Engineer: The target is a DUF835 domain-containing protein from Thermococcus, possibly just one domain: MLMRGKIESKSPKVLSYTYLPRLISLTPDRKILITRKIPGEFSNSNVVHIWVTKLRHPQAVEPTNLHIIEQRAWDLLSTGGAKSVILDAFEYLLLENGLEKTLRFVGKLRDIALLSNADFYVTVGDGVDERVLAMLKRIVE

The starting binder is a 65-residue minibinder: VLSRRQRRRLRRLLREYRFYVRRLRSFMREIRRNGGVSSEQIDAMYNLFQNLLDDVYDFLFEDVQ

The predicted pose of the binder on its target:
Amino acid sequence: MLMRGKIESKSPKVLSYTYLPRLISLTPDRKILITRKIPGEFSNSNVVHIWVTKLRHPQAVEPTNLHIIEQRAWDLLSTGGAKSVILDAFEYLLLENGLEKTLRFVGKLRDIALLSNADFYVTVGDGVDERVLAMLKRIVE
Amino acid sequence: VLSRRQRRRLRRLLREYRFYVRRLRSFMREIRRNGGVSSEQIDAMYNLFQNLLDDVYDFLFEDVQ
Repeated sequence: MLMRGKIESKSPKVLSYTYLPRLISLTPDRKILITRKIPGEFSNSNVVHIWVTKLRHPQAVEPTNLHIIEQRAWDLLSTGGAKSVILDAFEYLLLENGLEKTLRFVGKLRDIALLSNADFYVTVGDGVDERVLAMLKRIVE
Repeated sequence: VLSRRQRRRLRRLLREYRFYVRRLRSFMREIRRNGGVSSEQIDAMYNLFQNLLDDVYDFLFEDVQ
């Protein structure tokens, strides 16, 4: 509906959290989903679920263990195990790690995805500070 | 003598280094095969290298002294 004529002359990579279902179904390819949502919510989707939580679970990663998320993304993308990355945990990571570490982490994920010719998306909620959102868009887009 | 925390951090750093070297080799091979790469890919390699250097610096001057 929205993209006509010169389709996708520039595709946004920082999107509202409401776009998450659409991003997951955008292509049939496997996607790395980094999210606070429990794995059952997307169990029938073609995703590798990285559950950001302080709870113990085989798919869980503690929010301060950014390096584990980075290593999983690197391994999956480099072996062809996934074709895109969706970060749906930005605010939670921001809360738990602070601005500098979170933006550095986002930049690493974007660079890892780029080097693997994979798409990278970040979903955000309504409450993200305008300055932080601008910084995020500059890194991702 | 490194503490348990410091040894764990060093292992993480060495793993990050090995991942970067592997990617760099693949990147250089791609340049040779294709006659080039995009400026965004060059920037990505540079940014990942800078992050690695920052991590090395922080480890050496914050954790090891």

Where do they meet?

Analyst: Two binder helices cover a mostly helical site, with hydrophobic W74, I112 and L115 flanked by H67, R104 and K108. Every structure and outcome here is a prediction from modeled complexes, not a measurement. Residues we name from 64 upward are the target's; lower numbers are the binder's.

Engineer: Is R23->K + A44->T enhancing, neutral or detrimental?

Analyst: Strongly detrimental, by prediction. R23, on the first helix, lies against the target's W74 and L115 and hydrogen-bonds to S116; A44, on the second, touches D111 and L115. The variant has no reliable placement. Threonine may crowd that spot, but the mutations aren't separated.

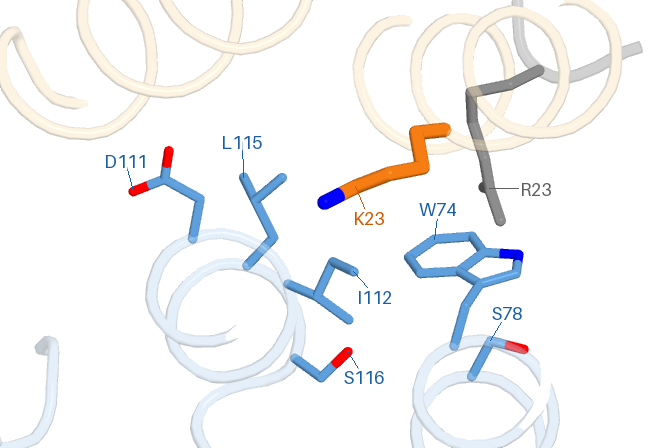
R23->K near the target's W74, L115 and S116, with the old side chain gray, the new orange and target residues blue. Here and below, any dashes link polar atoms that lie close in one sampled model; a bond that most other predictions lack is treated as absent in the text.

Engineer: Does R23->I disrupt association?

Analyst: No, predicted association improves greatly, making this the current lead. Isoleucine keeps W74 but gives up L115 and S116. The binder shifts, bringing F19 against E70 and I112. A compact hydrophobic side chain probably suits this greasy patch better than a long, charged one.

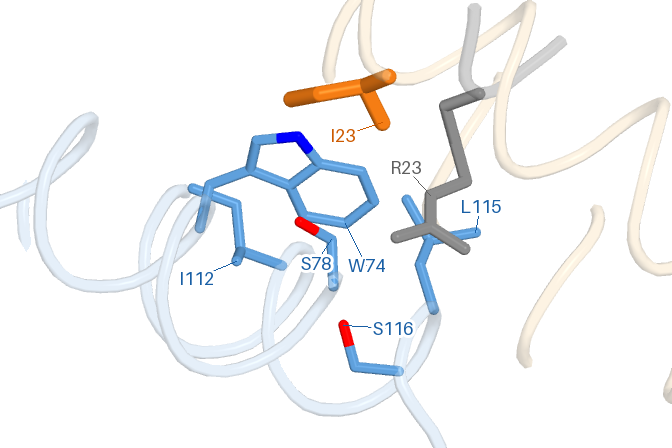
R23->I beside the target's W74, I112 and L115.

Engineer: Does F19->L + D43->N make it bind better?

Analyst: No, predicted binding stays about the same, so the lead stands. On the first helix, leucine keeps phenylalanine's contacts with E70, Q71 and W74, while I23 picks up the lost I112. Position 43 makes no lasting contact either way.

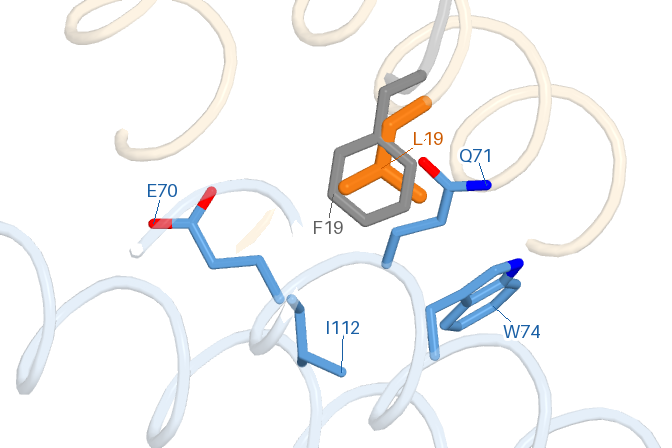
F19->L among the target's E70, Q71, W74 and I112.

Engineer: Would you keep I23->Y + E40->F?

Analyst: Drop it; predicted binding suffers badly. I23 rests on W74, whereas E40, on the second helix, only grazes L114. No dependable complex emerges. Tyrosine may be too bulky, though F40 could also be responsible.

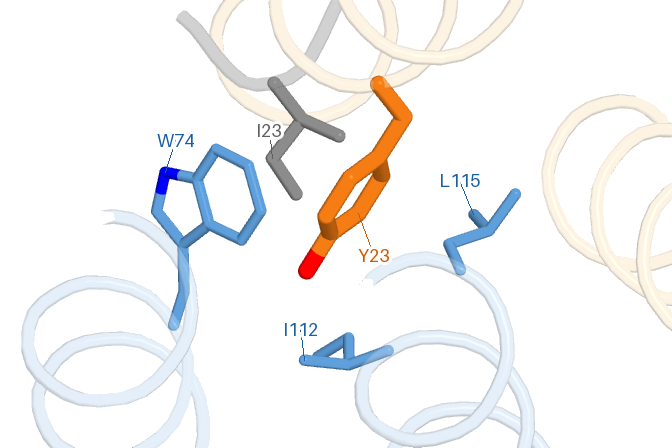
I23->Y near the target's W74, I112 and L115.

Engineer: Which binds more tightly, R15->A + I23->W or the current lead?

Analyst: The lead, by a wide predicted margin. Alanine removes the first-helix side chain resting on H67, and tryptophan puts a large ring where isoleucine meets W74. Either could explain why the variant's placement is uncertain.

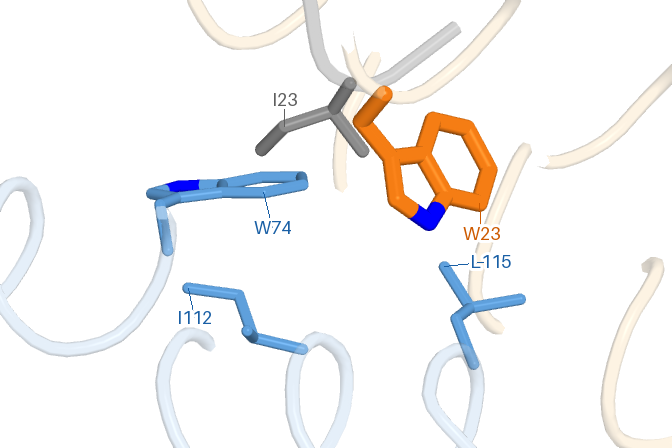
I23->W near the target's W74, I112 and L115.

Engineer: How would you classify E16->R + I23->F?

Analyst: As severely detrimental in the prediction, with no trustworthy arrangement. E16, on the first helix, forms a salt bridge with the target's K108, which arginine could repel. Every aromatic tried at 23 fares badly, suggesting limited room, but each comes with another mutation.

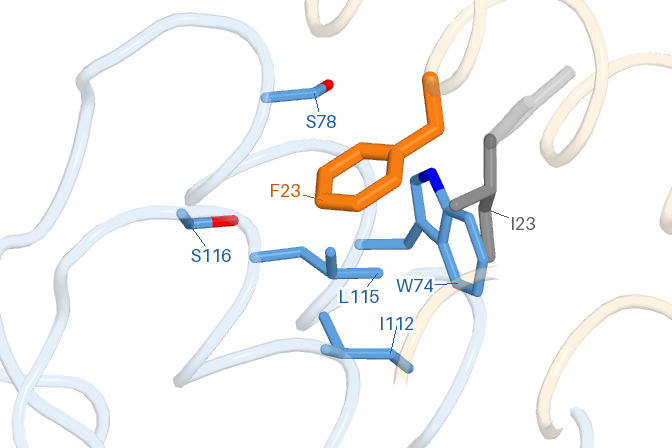
I23->F near the target's W74, I112 and L115.

Engineer: Does F19->L + Q41->K disrupt association?

Analyst: No, it's predicted to promote it, and becomes the current lead. L19 again cedes I112 to I23. On the second helix, K41 trades glutamine's hydrogen bond to the L114 backbone for packing on that residue, keeping L115 and the N117 hydrogen bond. D55 gains a salt bridge to K108. The earlier neutral step containing L19 points toward lysine, without isolating it.

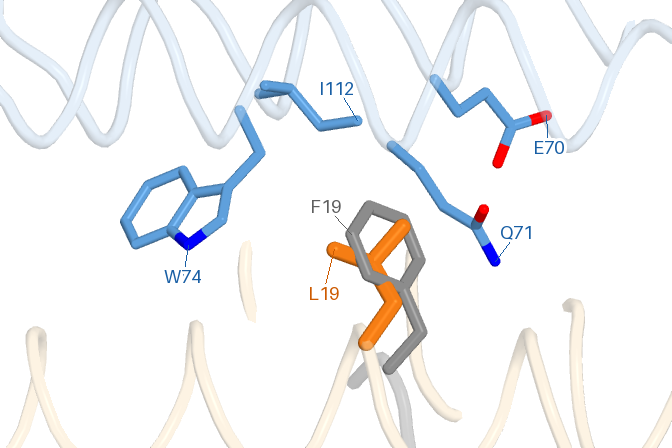
F19->L beside the target's E70, Q71, W74 and I112.

Engineer: Does L19->K + F27->G improve binding?

Analyst: No, it's expected to bind far worse, and the model can't place it convincingly. Lysine brings charge beside W74, while glycine removes the ring covering L115 and may loosen the first helix. Both plausibly hurt.

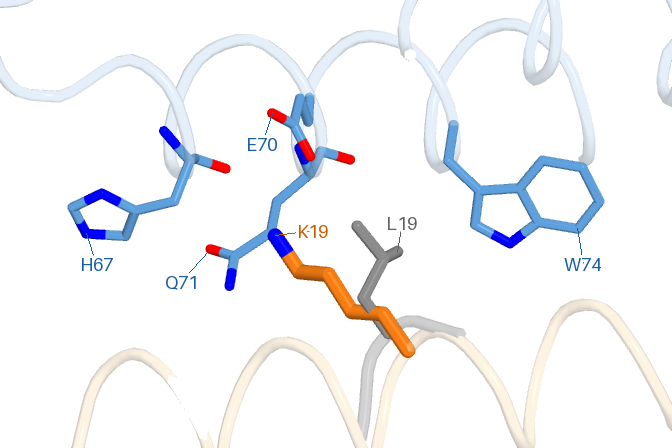
L19->K laid onto the earlier design's pose, with the target's H67, E70, Q71 and W74.

Engineer: Keep or drop R12->E + F61->E?

Analyst: Either way; predicted binding hardly shifts, so the lead stays. Position 12, on the first helix, loses its H67 contact, and 61, on the second, has no stable contact before or after. That H67 contact looks dispensable.

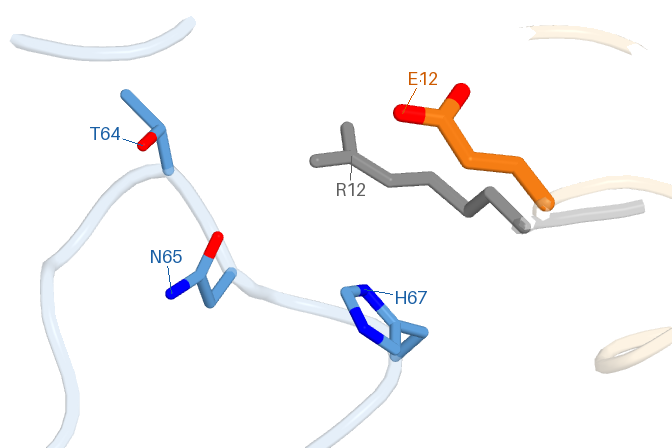
R12->E near the target's T64, N65 and H67.

Engineer: Which binds more tightly, K41->L + N51->D or the current lead?

Analyst: The lead is predicted to, by far. L41 keeps L114 and L115, but its side chain cannot hydrogen-bond to N117. On the second helix, D51 retains asparagine's contacts with R104 and K108 and adds an R104 salt bridge. Losing N117 may matter, but the contacts don't explain so large a drop.

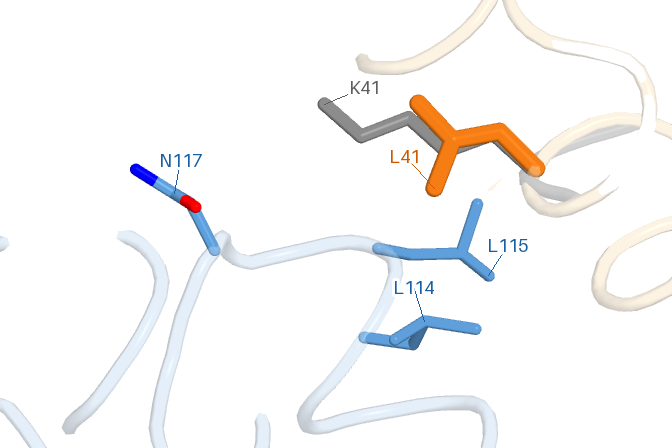
K41->L beside the target's L114, L115 and N117.

Engineer: Is K41->N enhancing, neutral or detrimental?

Analyst: Detrimental, according to the prediction. Asparagine keeps L115 but loses L114 and N117, and N51's backbone hydrogen bond to R104 disappears. Lysine's length probably lets it lie along the leucines while its tip reaches N117.

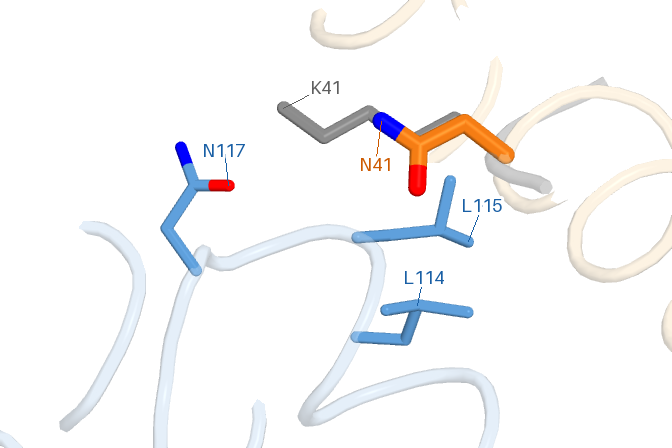
K41->N beside the target's L114, L115 and N117.

Engineer: Does R12->Y disrupt association?

Analyst: No, modeled association is essentially unaffected, and the lead is unchanged. Tyrosine rests on H67 as arginine does, consistent with a tolerant position.

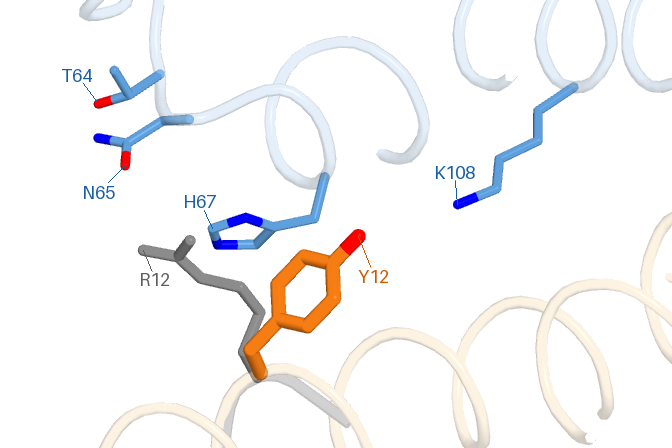
R12->Y near the target's T64, N65, H67 and K108.

Engineer: Does R12->M + L48->I help binding?

Analyst: No, predicted binding is worse. M12 still touches H67, but on the second helix I48 keeps D111 and loses leucine's packing on K108. Given the tolerance at 12, I suspect isoleucine, whose branching near the backbone changes its reach.

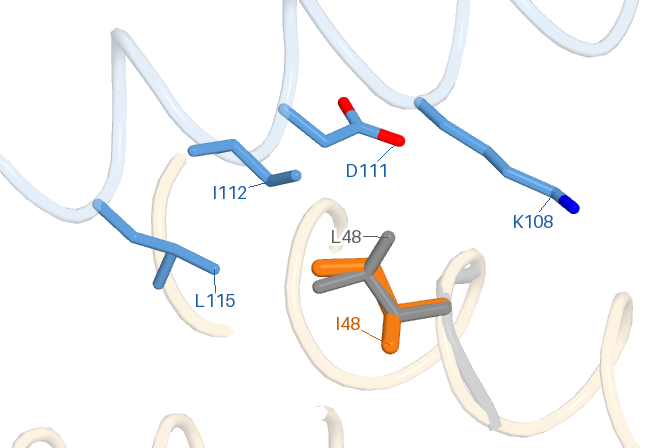
L48->I among the target's K108, D111, I112 and L115.

Engineer: Would you keep K41->Q + N51->S?

Analyst: Drop it; binding is expected to suffer. Q41 touches both leucines but misses N117 here, although glutamine reaches it in an earlier lead. S51 hydrogen-bonds to K108 instead of packing there, and loses the backbone bond to R104. Either change could contribute.

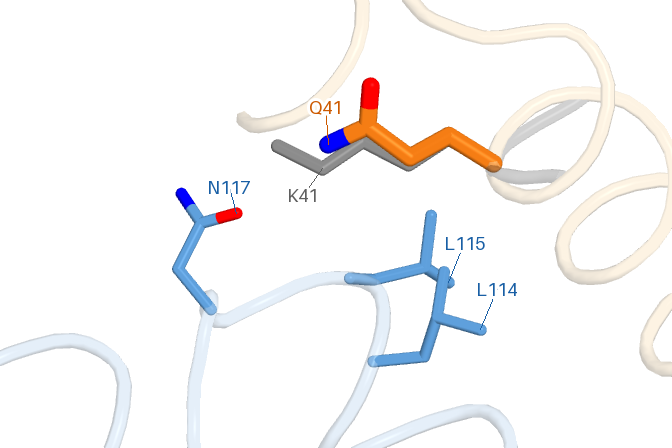
K41->Q beside the target's L114, L115 and N117.

Engineer: Which binds more tightly, D55->E + D58->E or the current lead?

Analyst: The variant, by prediction, so it takes over as lead. On the second helix, E55 keeps the K108 salt bridge and now packs on R104. Position 58, previously without lasting contact, takes up the R104 salt bridge. The longer acids seem to reach this basic pair better, despite E58 approaching the like-charged E100 and N51 losing its contacts. Neither mutation gets sole credit.

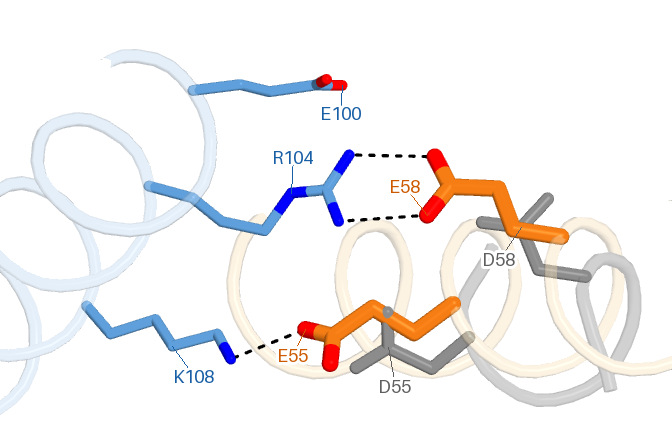
D55->E + D58->E facing the target's E100, R104 and K108.

Engineer: How would you classify S26->K?

Analyst: Predicted neutral, so it isn't carried forward. Serine, on the first helix, touches W74; lysine merely brushes S78, while N51 gains contact with R104.

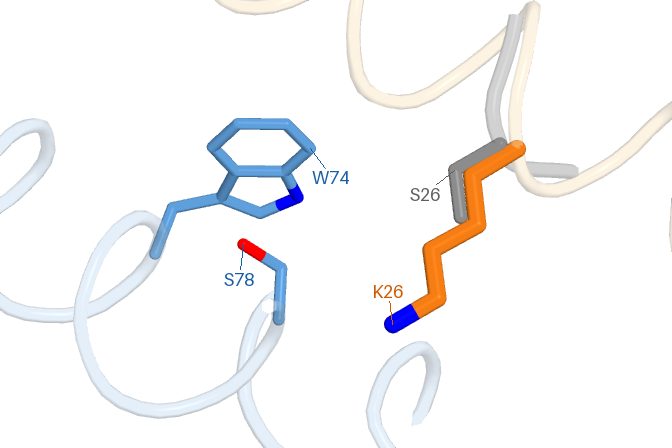
S26->K near the target's W74 and S78.

Engineer: Which design is best overall?

Analyst: The one carrying F19->L + R23->I + Q41->K + D55->E + D58->E, with a confidently modeled interface and far better predicted binding than the start: VLSRRQRRRLRRLLREYRLYVRILRSFMREIRRNGGVSSEKIDAMYNLFQNLLDEVYEFLFEDVQ

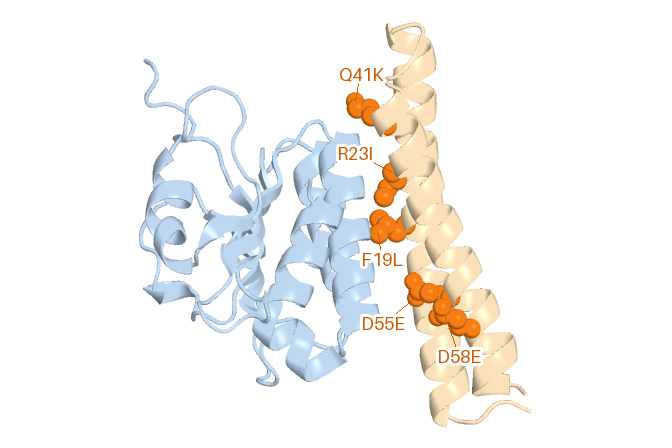
The whole final complex, with the target pale blue, the binder pale orange and side chains differing from the start as orange spheres.

Engineer: What does this target want from a binder?

Analyst: The predictions favor hydrophobic cover for its W74, I112 and L115: compact isoleucine at binder position 23, the clearest gain, with leucine or phenylalanine at 19, supported by F27, A44, M45 and L48. They favor a long lysine at 41 reaching N117, and glutamates at 16, 55 and 58 facing K108 and R104. Positions 12 and 26 tolerate the changes tried.

They disfavor shortening 41 to asparagine. With less certainty, since these come in pairs, they also disfavor aromatics at 23, positive charge at 16 or 19, glycine at 27, leucine at 41 and side chains branched near the backbone at 44 or 48.